Client: The target is a DUF2255 family protein from a Chloroflexota bacterium: MKGMAKKSEDLLWKLAESDEVDIETRRDAKSPLHRTTIWIVPTEDGIYIRSYKGKKGRWYQEAIANPHVTIRVGRRKGAARAEPEHSPLVIRAVNAAYRKKYGERWPEETKEMFKRSILPTTLRLTPA

The starting nanobody, numbered sequentially along its chain, is: EVQLVESGGGLVQAGGSLRLSCVASGITIKNSMMAWYRQPPGNERDWVATIGEEETYYADSVKGRFTVSRDNAKNTLYLQMNSLEPEDTATYYCWDFFHNIWGQGTLVTVSS

Predicted complex (target, then binder):
């Protein structure tokens, strides 16, 4: 059991190395599954995602309603739990991670992730 | 010059209440993302509560006992602390996310 948990954690971190990932979400077990391409950032403490459409983003609304999500890169996939992060110091560290990963290649798109409407959509991913 | 100044700390018995204030000058705090943090003696600074434009969030350890609020006319952030426990003893700090500034802190001591 411990080996399985560590293996799942390692997979999620490897998936987070990709520039883009797909997140699979659904509101509940009876709802359709949706797949959305998103950015993903590792920090020293964890792995984080944000909705560039803010709270109106479908995948975000589904993840809030049902935190069990799947992260996918090509044929590789990992189950995760998405939980809101509201500590502003953590949010600031996540901003730095976005700048480090995307800021030189996509400076204007990276700045969009720091808008007041976007910051509250920060979710921490942990292995499911 | 931008400053946040906390006040309202002091000595209180367990079960008691205290209201902390954080007065901002040099900035307007309306619609800003602001937070209260606390640092227990000999420990790291812990998140307590966040207030955004319309929403509030709390650490599990204070939910139902603490309330964060904002008075835009007075440019002041508040933390109402009820049912205080000895574990709430700490220096309390307010913080403004967008300006990245901290207050000096106000000490709260809860005696048993």
């Amino acid at each position: 059991m411990k080996g399985m948990a560590k293996k799942s954690e390692d997979l999620l971190w490897k998936l987070a190395e990709s520039d883009e990932v797909d997140i699979e979400t659904r509101r509940d077990a009876k709802s359709p599954l949706h797949r959305t391409t998103i950015w993903i950032v590792p920090t020293e403490d964890g792995i984080y995602i944000r909705s560039y459409k803010g709270k109106k983003g479908r995948w975000y609304q589904e993840a809030i309603a049902n935190p069990h999500v799947t992260i996918r890169v090509g044929r590789r996939k990992g189950a995760a739990r998405a939980e809101p992060e509201h500590s502003p110091l953590v949010i600031r560290a996540v901003n730095a991670a976005y700048r480090k990963k995307y800021g030189e290649r996509w400076p204007e798109e990276t700045k969009e992730m720091f808008k007041r409407s976007i910051l509250p959509t920060t979710l921490r991913l942990t292995p499911a | 010059e931008v400053q946040l100044v906390e006040s309202g700390g002091g000595l209180v018995q367990a079960g008691g209440s205290l209201r902390l204030s954080c007065v901002a000058s040099g900035i307007t705090i309306k619609n800003s993302m602001m937070a209260w943090y606390r640092q227990p003696p000999g420990n790291e600074r812990d998140w307590v509560a966040t207030i955004g434009e319309e929403e509030t969030y709390y650490a599990d350890s204070v939910k139902g006992r603490f309330t964060v609020s904002r008075d835009n006319a007075k440019n002041t952030l508040y933390l109402q602390m009820n049912s205080l426990e000895p574990e709430d003893t700490a220096t309390y700090y307010c913080w403004d996310f967008f300006h990245n500034i901290w207050g000096q802190g106000t000490l709260v001591t809860v005696s048993s």

Consultant: All structures and outcomes here come from prediction, and no binding has been measured.

Client: What does W95R do to the binder?

Consultant: It is predicted to destabilize the complex severely. In the starting design, Trp95 of CDR3 rests against Pro88, Leu89 and Arg92 on a target helix. With arginine there, the model finds no reliable pose, so new contacts cannot be described. The likely trouble is that a broad ring suited to proline and leucine gives way to a flexible positive side chain, close to the target's own positive Arg92. The starting design remains the incumbent, the best so far.

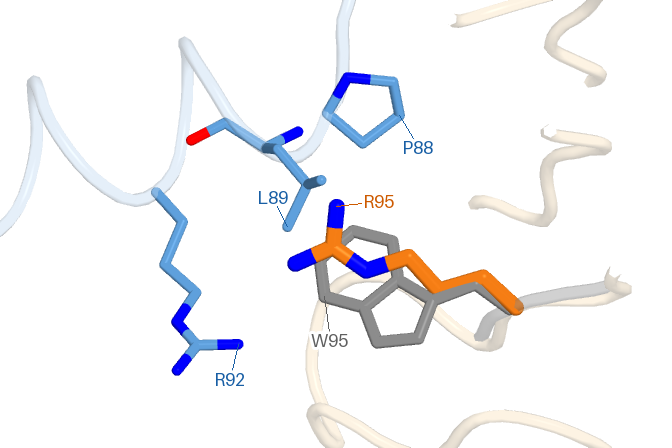
W95R laid onto the starting pose near target Pro88, Leu89 and Arg92, with the old side chain gray, the new one orange and target residues blue. These views use one predicted model apiece and draw its polar contacts as dashes; the text follows the consensus of the predictions, so the two can differ.

Client: How does M33F fare?

Consultant: It ranks lower, and its placement on the target is uncertain. Met33 in CDR1 lies against the target's Pro88 and Leu119. Phenylalanine is also hydrophobic, but its rigid ring may be unable to follow a space that methionine can bend into. Met33 stays.

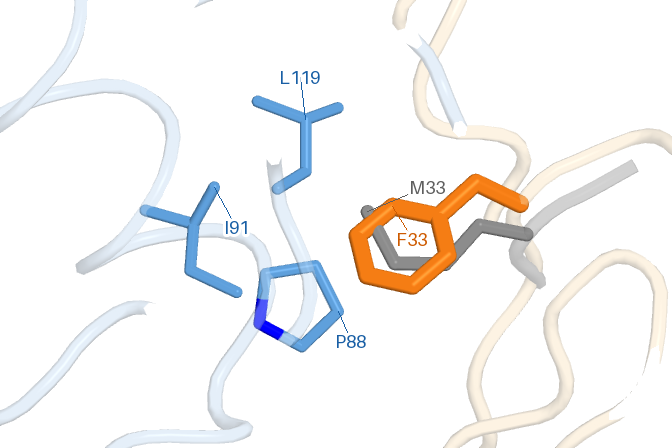
M33F with target residues Pro88, Ile91 and Leu119.

Client: And N31Y?

Consultant: The calculation strongly disfavors it. Asn31, also in CDR1, hydrogen bonds to the target's Arg116 through its own backbone, and the variant has no dependable binding arrangement. Tyrosine has the same backbone atoms, so the old contact does not directly explain the loss. Perhaps a large ring disturbs the loop shape that presents them.

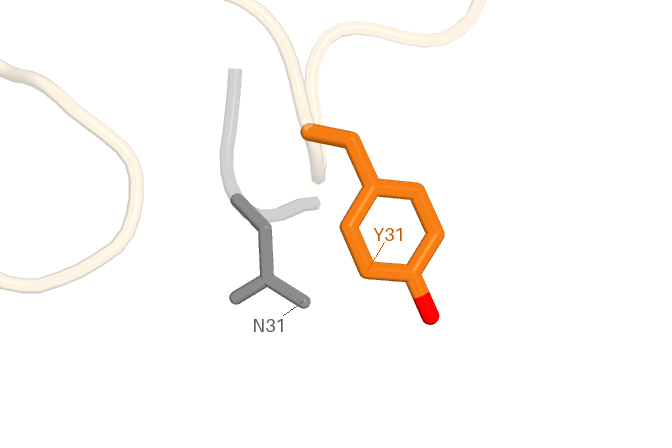
N31Y, with no target residue near enough to be drawn.

Client: What happens with A35W?

Consultant: The predicted effect is strongly negative. The binder's Ala35, at the end of CDR1, touches target Pro88 with only a methyl group. Tryptophan is far larger and probably keeps the helix from seating, which would explain why the model cannot settle on a pose.

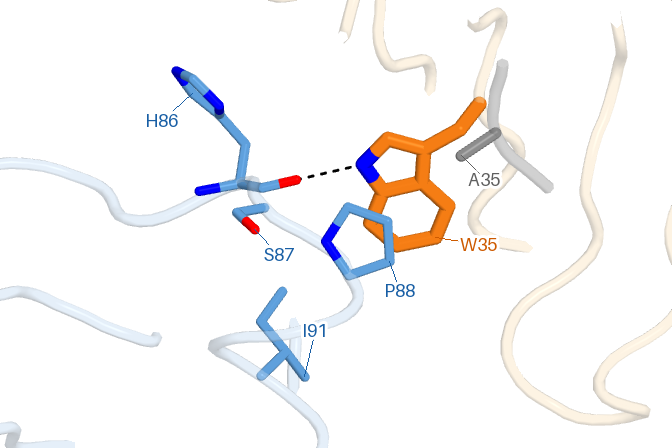
A35W with target residues His86, Ser87, Pro88 and Ile91.

Client: What about T50L?

Consultant: That is predicted to weaken binding. Thr50 in CDR2 hydrogen bonds to the backbone of the target's His86 and also leans on Pro88, a combination that suits a small side chain with both a hydroxyl and a methyl. Leucine adds bulk and cannot make that bond. Either could matter, and the variant's pose is too doubtful to separate them.

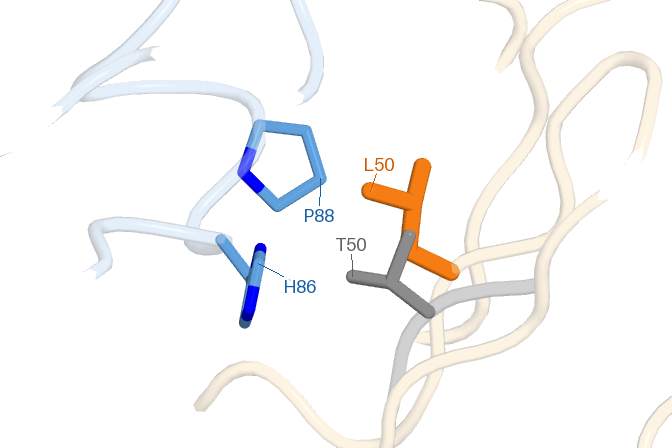
T50L with target residues His86 and Pro88.

Client: How does N31W compare with the incumbent?

Consultant: It ranks far lower. The backbone bond from binder residue 31 to target Arg116 can no longer be confirmed, because no trustworthy pose emerges. Tyrosine and tryptophan behaving alike suggests that this part of CDR1 accommodates large aromatic groups poorly.

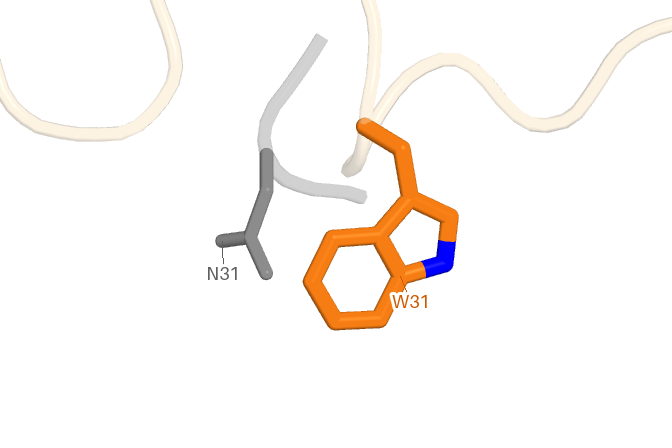
N31W, shown without target residues because none lies close enough.

Client: What is the outcome of Y57E?

Consultant: It is predicted to weaken binding greatly. Tyr57 in CDR2 sets its ring against His86 in a target loop. Glutamate might seem a match for the target's nearby Lys55, but the binder's Glu55 already forms a salt bridge with that lysine. The variant cannot be placed with confidence, plausibly because the flat surface against the histidine is gone.

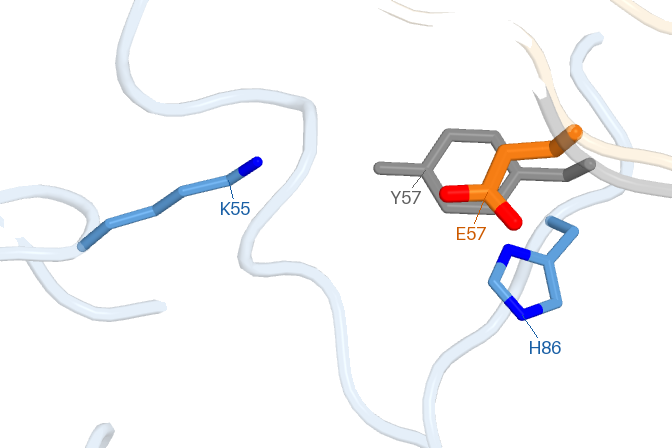
Y57E with target residues Lys55 and His86.

Client: And A35L?

Consultant: This replacement is heavily disfavored by the calculation. Alanine's snug contact with target Pro88 gives way to an unresolved binding mode. Leucine is smaller than tryptophan and chemically compatible with proline, so the limit at binder position 35 appears to be space.

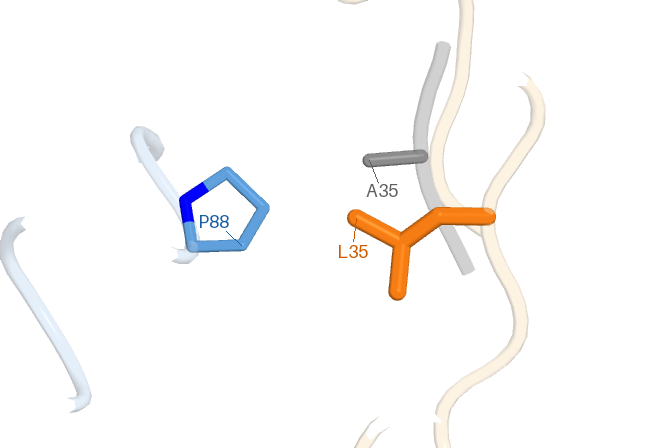
A35L with target residue Pro88.

Client: What does Y57M give?

Consultant: A large negative predicted effect. Methionine is uncharged and could in principle cover target His86 as Tyr57 does, yet the model offers no convincing pose. Charge alone is therefore unlikely to explain the glutamate result, since both replacements remove the aromatic ring.

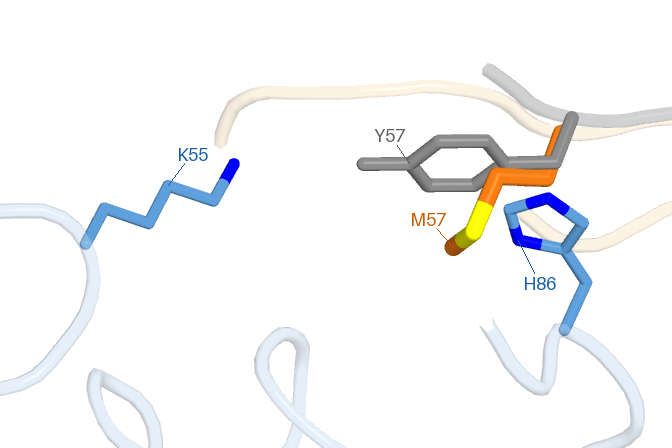
Y57M with target residues Lys55 and His86.

Client: And Y57D?

Consultant: It ranks lower, though by less than the other two replacements there. Aspartate is short and has no ring to lay against target His86, and again the pose is uncertain. The contacts do not explain the milder penalty. All three results are consistent with the histidine favoring an aromatic partner, so Tyr57 stays.

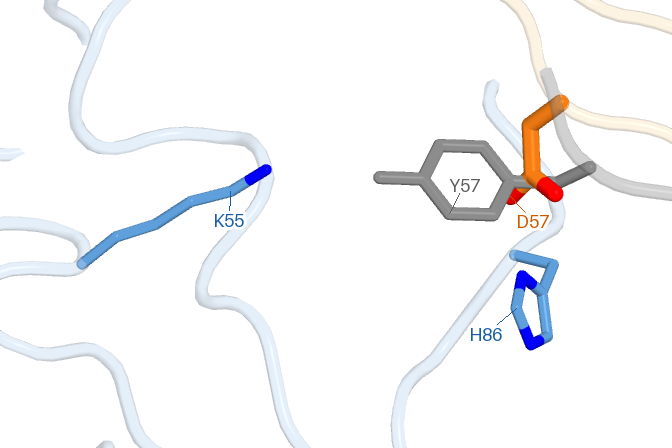
Y57D with target residues Lys55 and His86.

Client: How does F97G do?

Consultant: It is predicted to destabilize the complex substantially. Phe97 in CDR3 reaches Pro88, Ile91 and Arg92 on the target helix and Leu119 on a neighboring loop. Glycine leaves no side chain to span them and may also loosen CDR3. The absence of a credible pose fits the loss of a hydrophobic anchor.

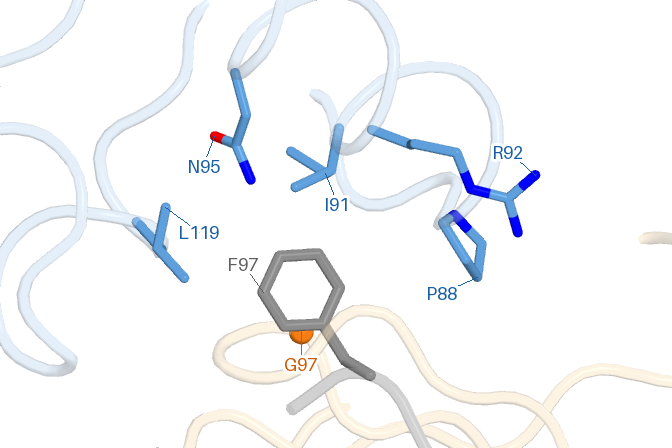
F97G with target residues Pro88, Ile91, Arg92, Asn95 and Leu119.

Client: What about N31D?

Consultant: It ranks about level with the incumbent. Asp31 keeps the backbone hydrogen bond to target Arg116, and its negative charge gains no salt bridge. Aspartate is nearly the same size and shape as asparagine, which supports the idea that this position needs a compact side chain that leaves the backbone in place. With no advantage to the replacement, Asn31 is retained.

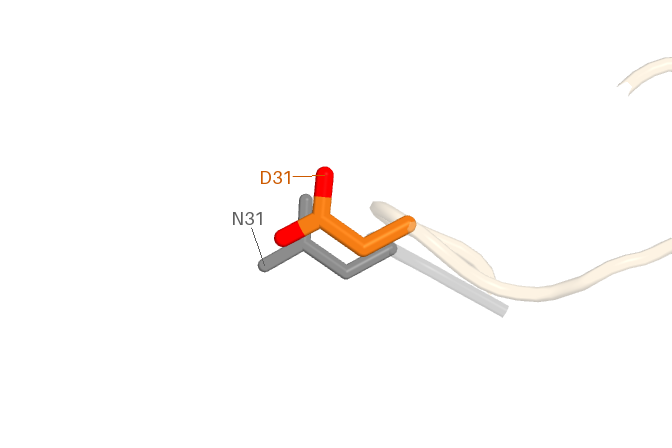
N31D, with no target residue within drawing range.

Client: What follows from S32P?

Consultant: The variant ranks much lower. Ser32 in CDR1 only grazes the target's Arg116, so losing that contact hardly accounts for the drop or for the lack of a reliable pose. Proline restricts the backbone and removes an amide hydrogen, and it may distort the loop between the binder's Asn31 and Met33, both of which engage the target.

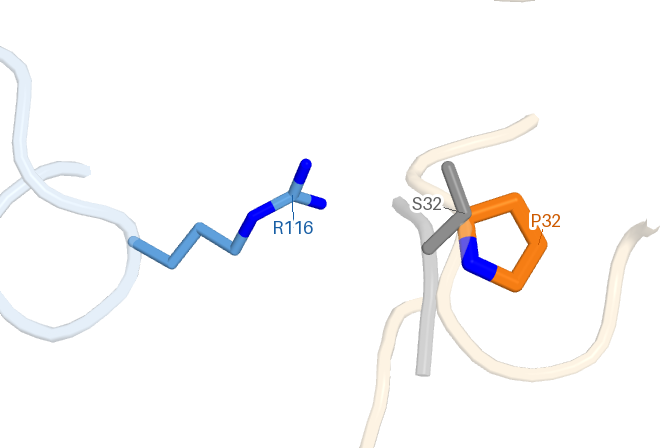
S32P with target residue Arg116.

Client: How does F98Y fare?

Consultant: It is favored by the calculation and becomes the incumbent. Phe98 in CDR3 lies against the target's Arg116 and Leu119, whereas Tyr98 keeps only the arginine contact. No new hydrogen bond appears, so the contacts do not explain the gain. A hydroxyl may simply suit a partly exposed site beside a charged residue.

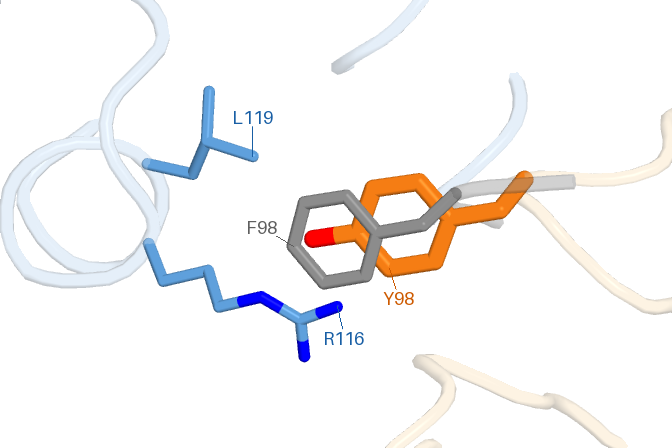
F98Y with target residues Arg116 and Leu119.

Client: And G52F, on that incumbent?

Consultant: It is predicted to stabilize the complex. Gly52 in CDR2 has no consistent contact with the target, while Phe52 settles against Arg116 and Pro120. Aromatic rings pair well with both proline and the flat end of arginine, and here there seems to be room for one. Elsewhere, the binder's Glu53 gains a salt bridge with Arg116 and its Met33 now reaches target Ile91, so some of the benefit may come from a better overall fit. The incumbent now carries F98Y and G52F.

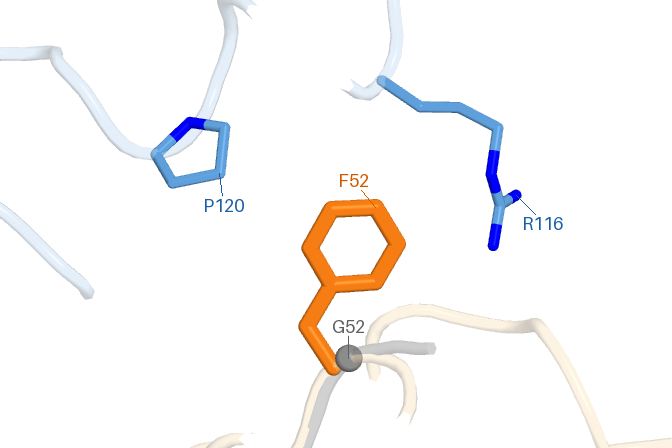
G52F with target residues Arg116 and Pro120.

Client: What does F97Y change?

Consultant: The predicted effect is essentially neutral. Like Phe97 in the incumbent, Tyr97 contacts the target's Pro88, Arg92 and Leu119, and its backbone hydrogen bonds to Arg92. It gains a hydrogen bond to target Asn95 but loses touch with Ile91, and the two may cancel. Set beside the glycine result, this suggests that the ring is what matters. Phe97 is kept.

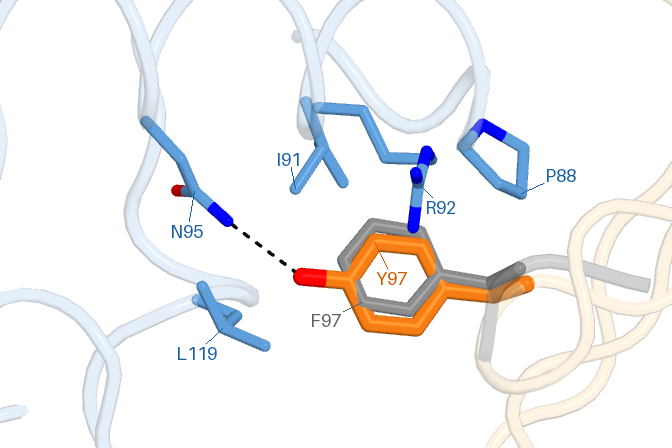
F97Y with target residues Pro88, Ile91, Arg92, Asn95 and Leu119.

Client: What about N100E?

Consultant: It is predicted to strengthen binding. In the incumbent, Asn100 of CDR3 merely rests against target Arg92, whereas Glu100 forms a salt bridge with it. The longer, negative side chain complements the arginine, which probably explains the gain. The binder's framework Tyr37 also recovers a contact with target Pro88 that it has in the starting design. N100E joins F98Y and G52F in the incumbent.

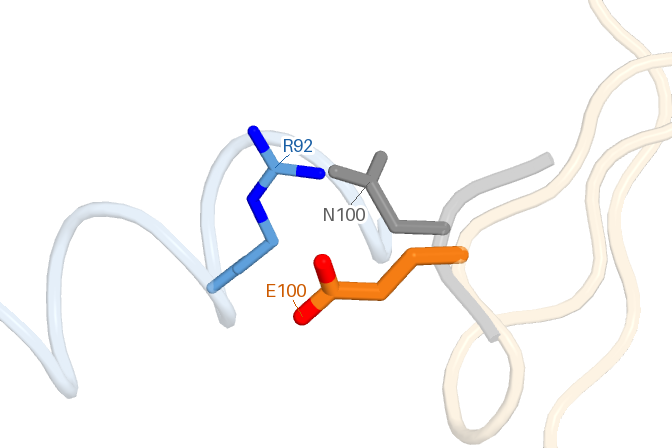
N100E with target residue Arg92.

Client: And A35M?

Consultant: It ranks far below the incumbent. Ala35 still sits against target Pro88, and with methionine the model gives no pose worth trusting. Even a flexible, unbranched side chain seems too large, in keeping with the leucine and tryptophan results. Ala35 stays.

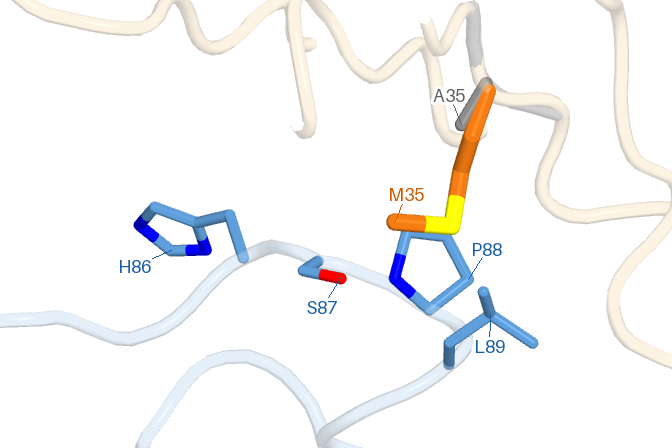
A35M laid onto the incumbent's pose, with target residues His86, Ser87, Pro88 and Leu89.

Client: Which design is best overall?

Consultant: The one combining G52F, F98Y and N100E. It ranks far higher than the start, and its interface is predicted with confidence. Its sequence is: EVQLVESGGGLVQAGGSLRLSCVASGITIKNSMMAWYRQPPGNERDWVATIFEEETYYADSVKGRFTVSRDNAKNTLYLQMNSLEPEDTATYYCWDFYHEIWGQGTLVTVSS

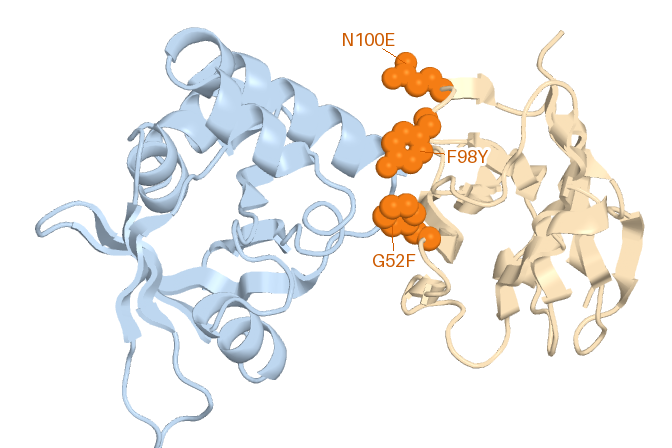
The whole final complex, with the target pale blue, the binder pale orange and the side chains changed by G52F, F98Y and N100E as orange spheres.

Client: What does this target want from a binder?

Consultant: The predictions favor a close, largely hydrophobic fit around the target's Pro88 and its helix. On the binder, that means aromatic rings at 95 and 97, flexible Met33, tiny Ala35, and Thr50 with its bond to the backbone of target His86. That histidine also appears to want the ring of Tyr57. Framework residues contribute too, although none is varied here: Tyr37 hydrogen bonds to target Ser87 and the Leu89 backbone, Trp47 covers His86 and Ser87, and Trp102 meets Leu89.

Around that core, the calculation favors phenylalanine at binder position 52, against target Arg116 and Pro120, and tyrosine at 98, although Tyr98 shows no steady contact in the final model. Acidic side chains suit the target's positive residues where they can reach them: binder Glu100 pairs with Arg92, Glu53 with Arg116, and Glu55 with Lys55.

The predictions argue against enlarging binder position 35, putting large rings at 31 or phenylalanine at 33, introducing proline at 32, and trading Thr50 for leucine. They also disfavor giving up the rings at 57, 95 or 97. Added bulk seems to help where it reaches uncovered target surface, and to hurt where the fit is already close.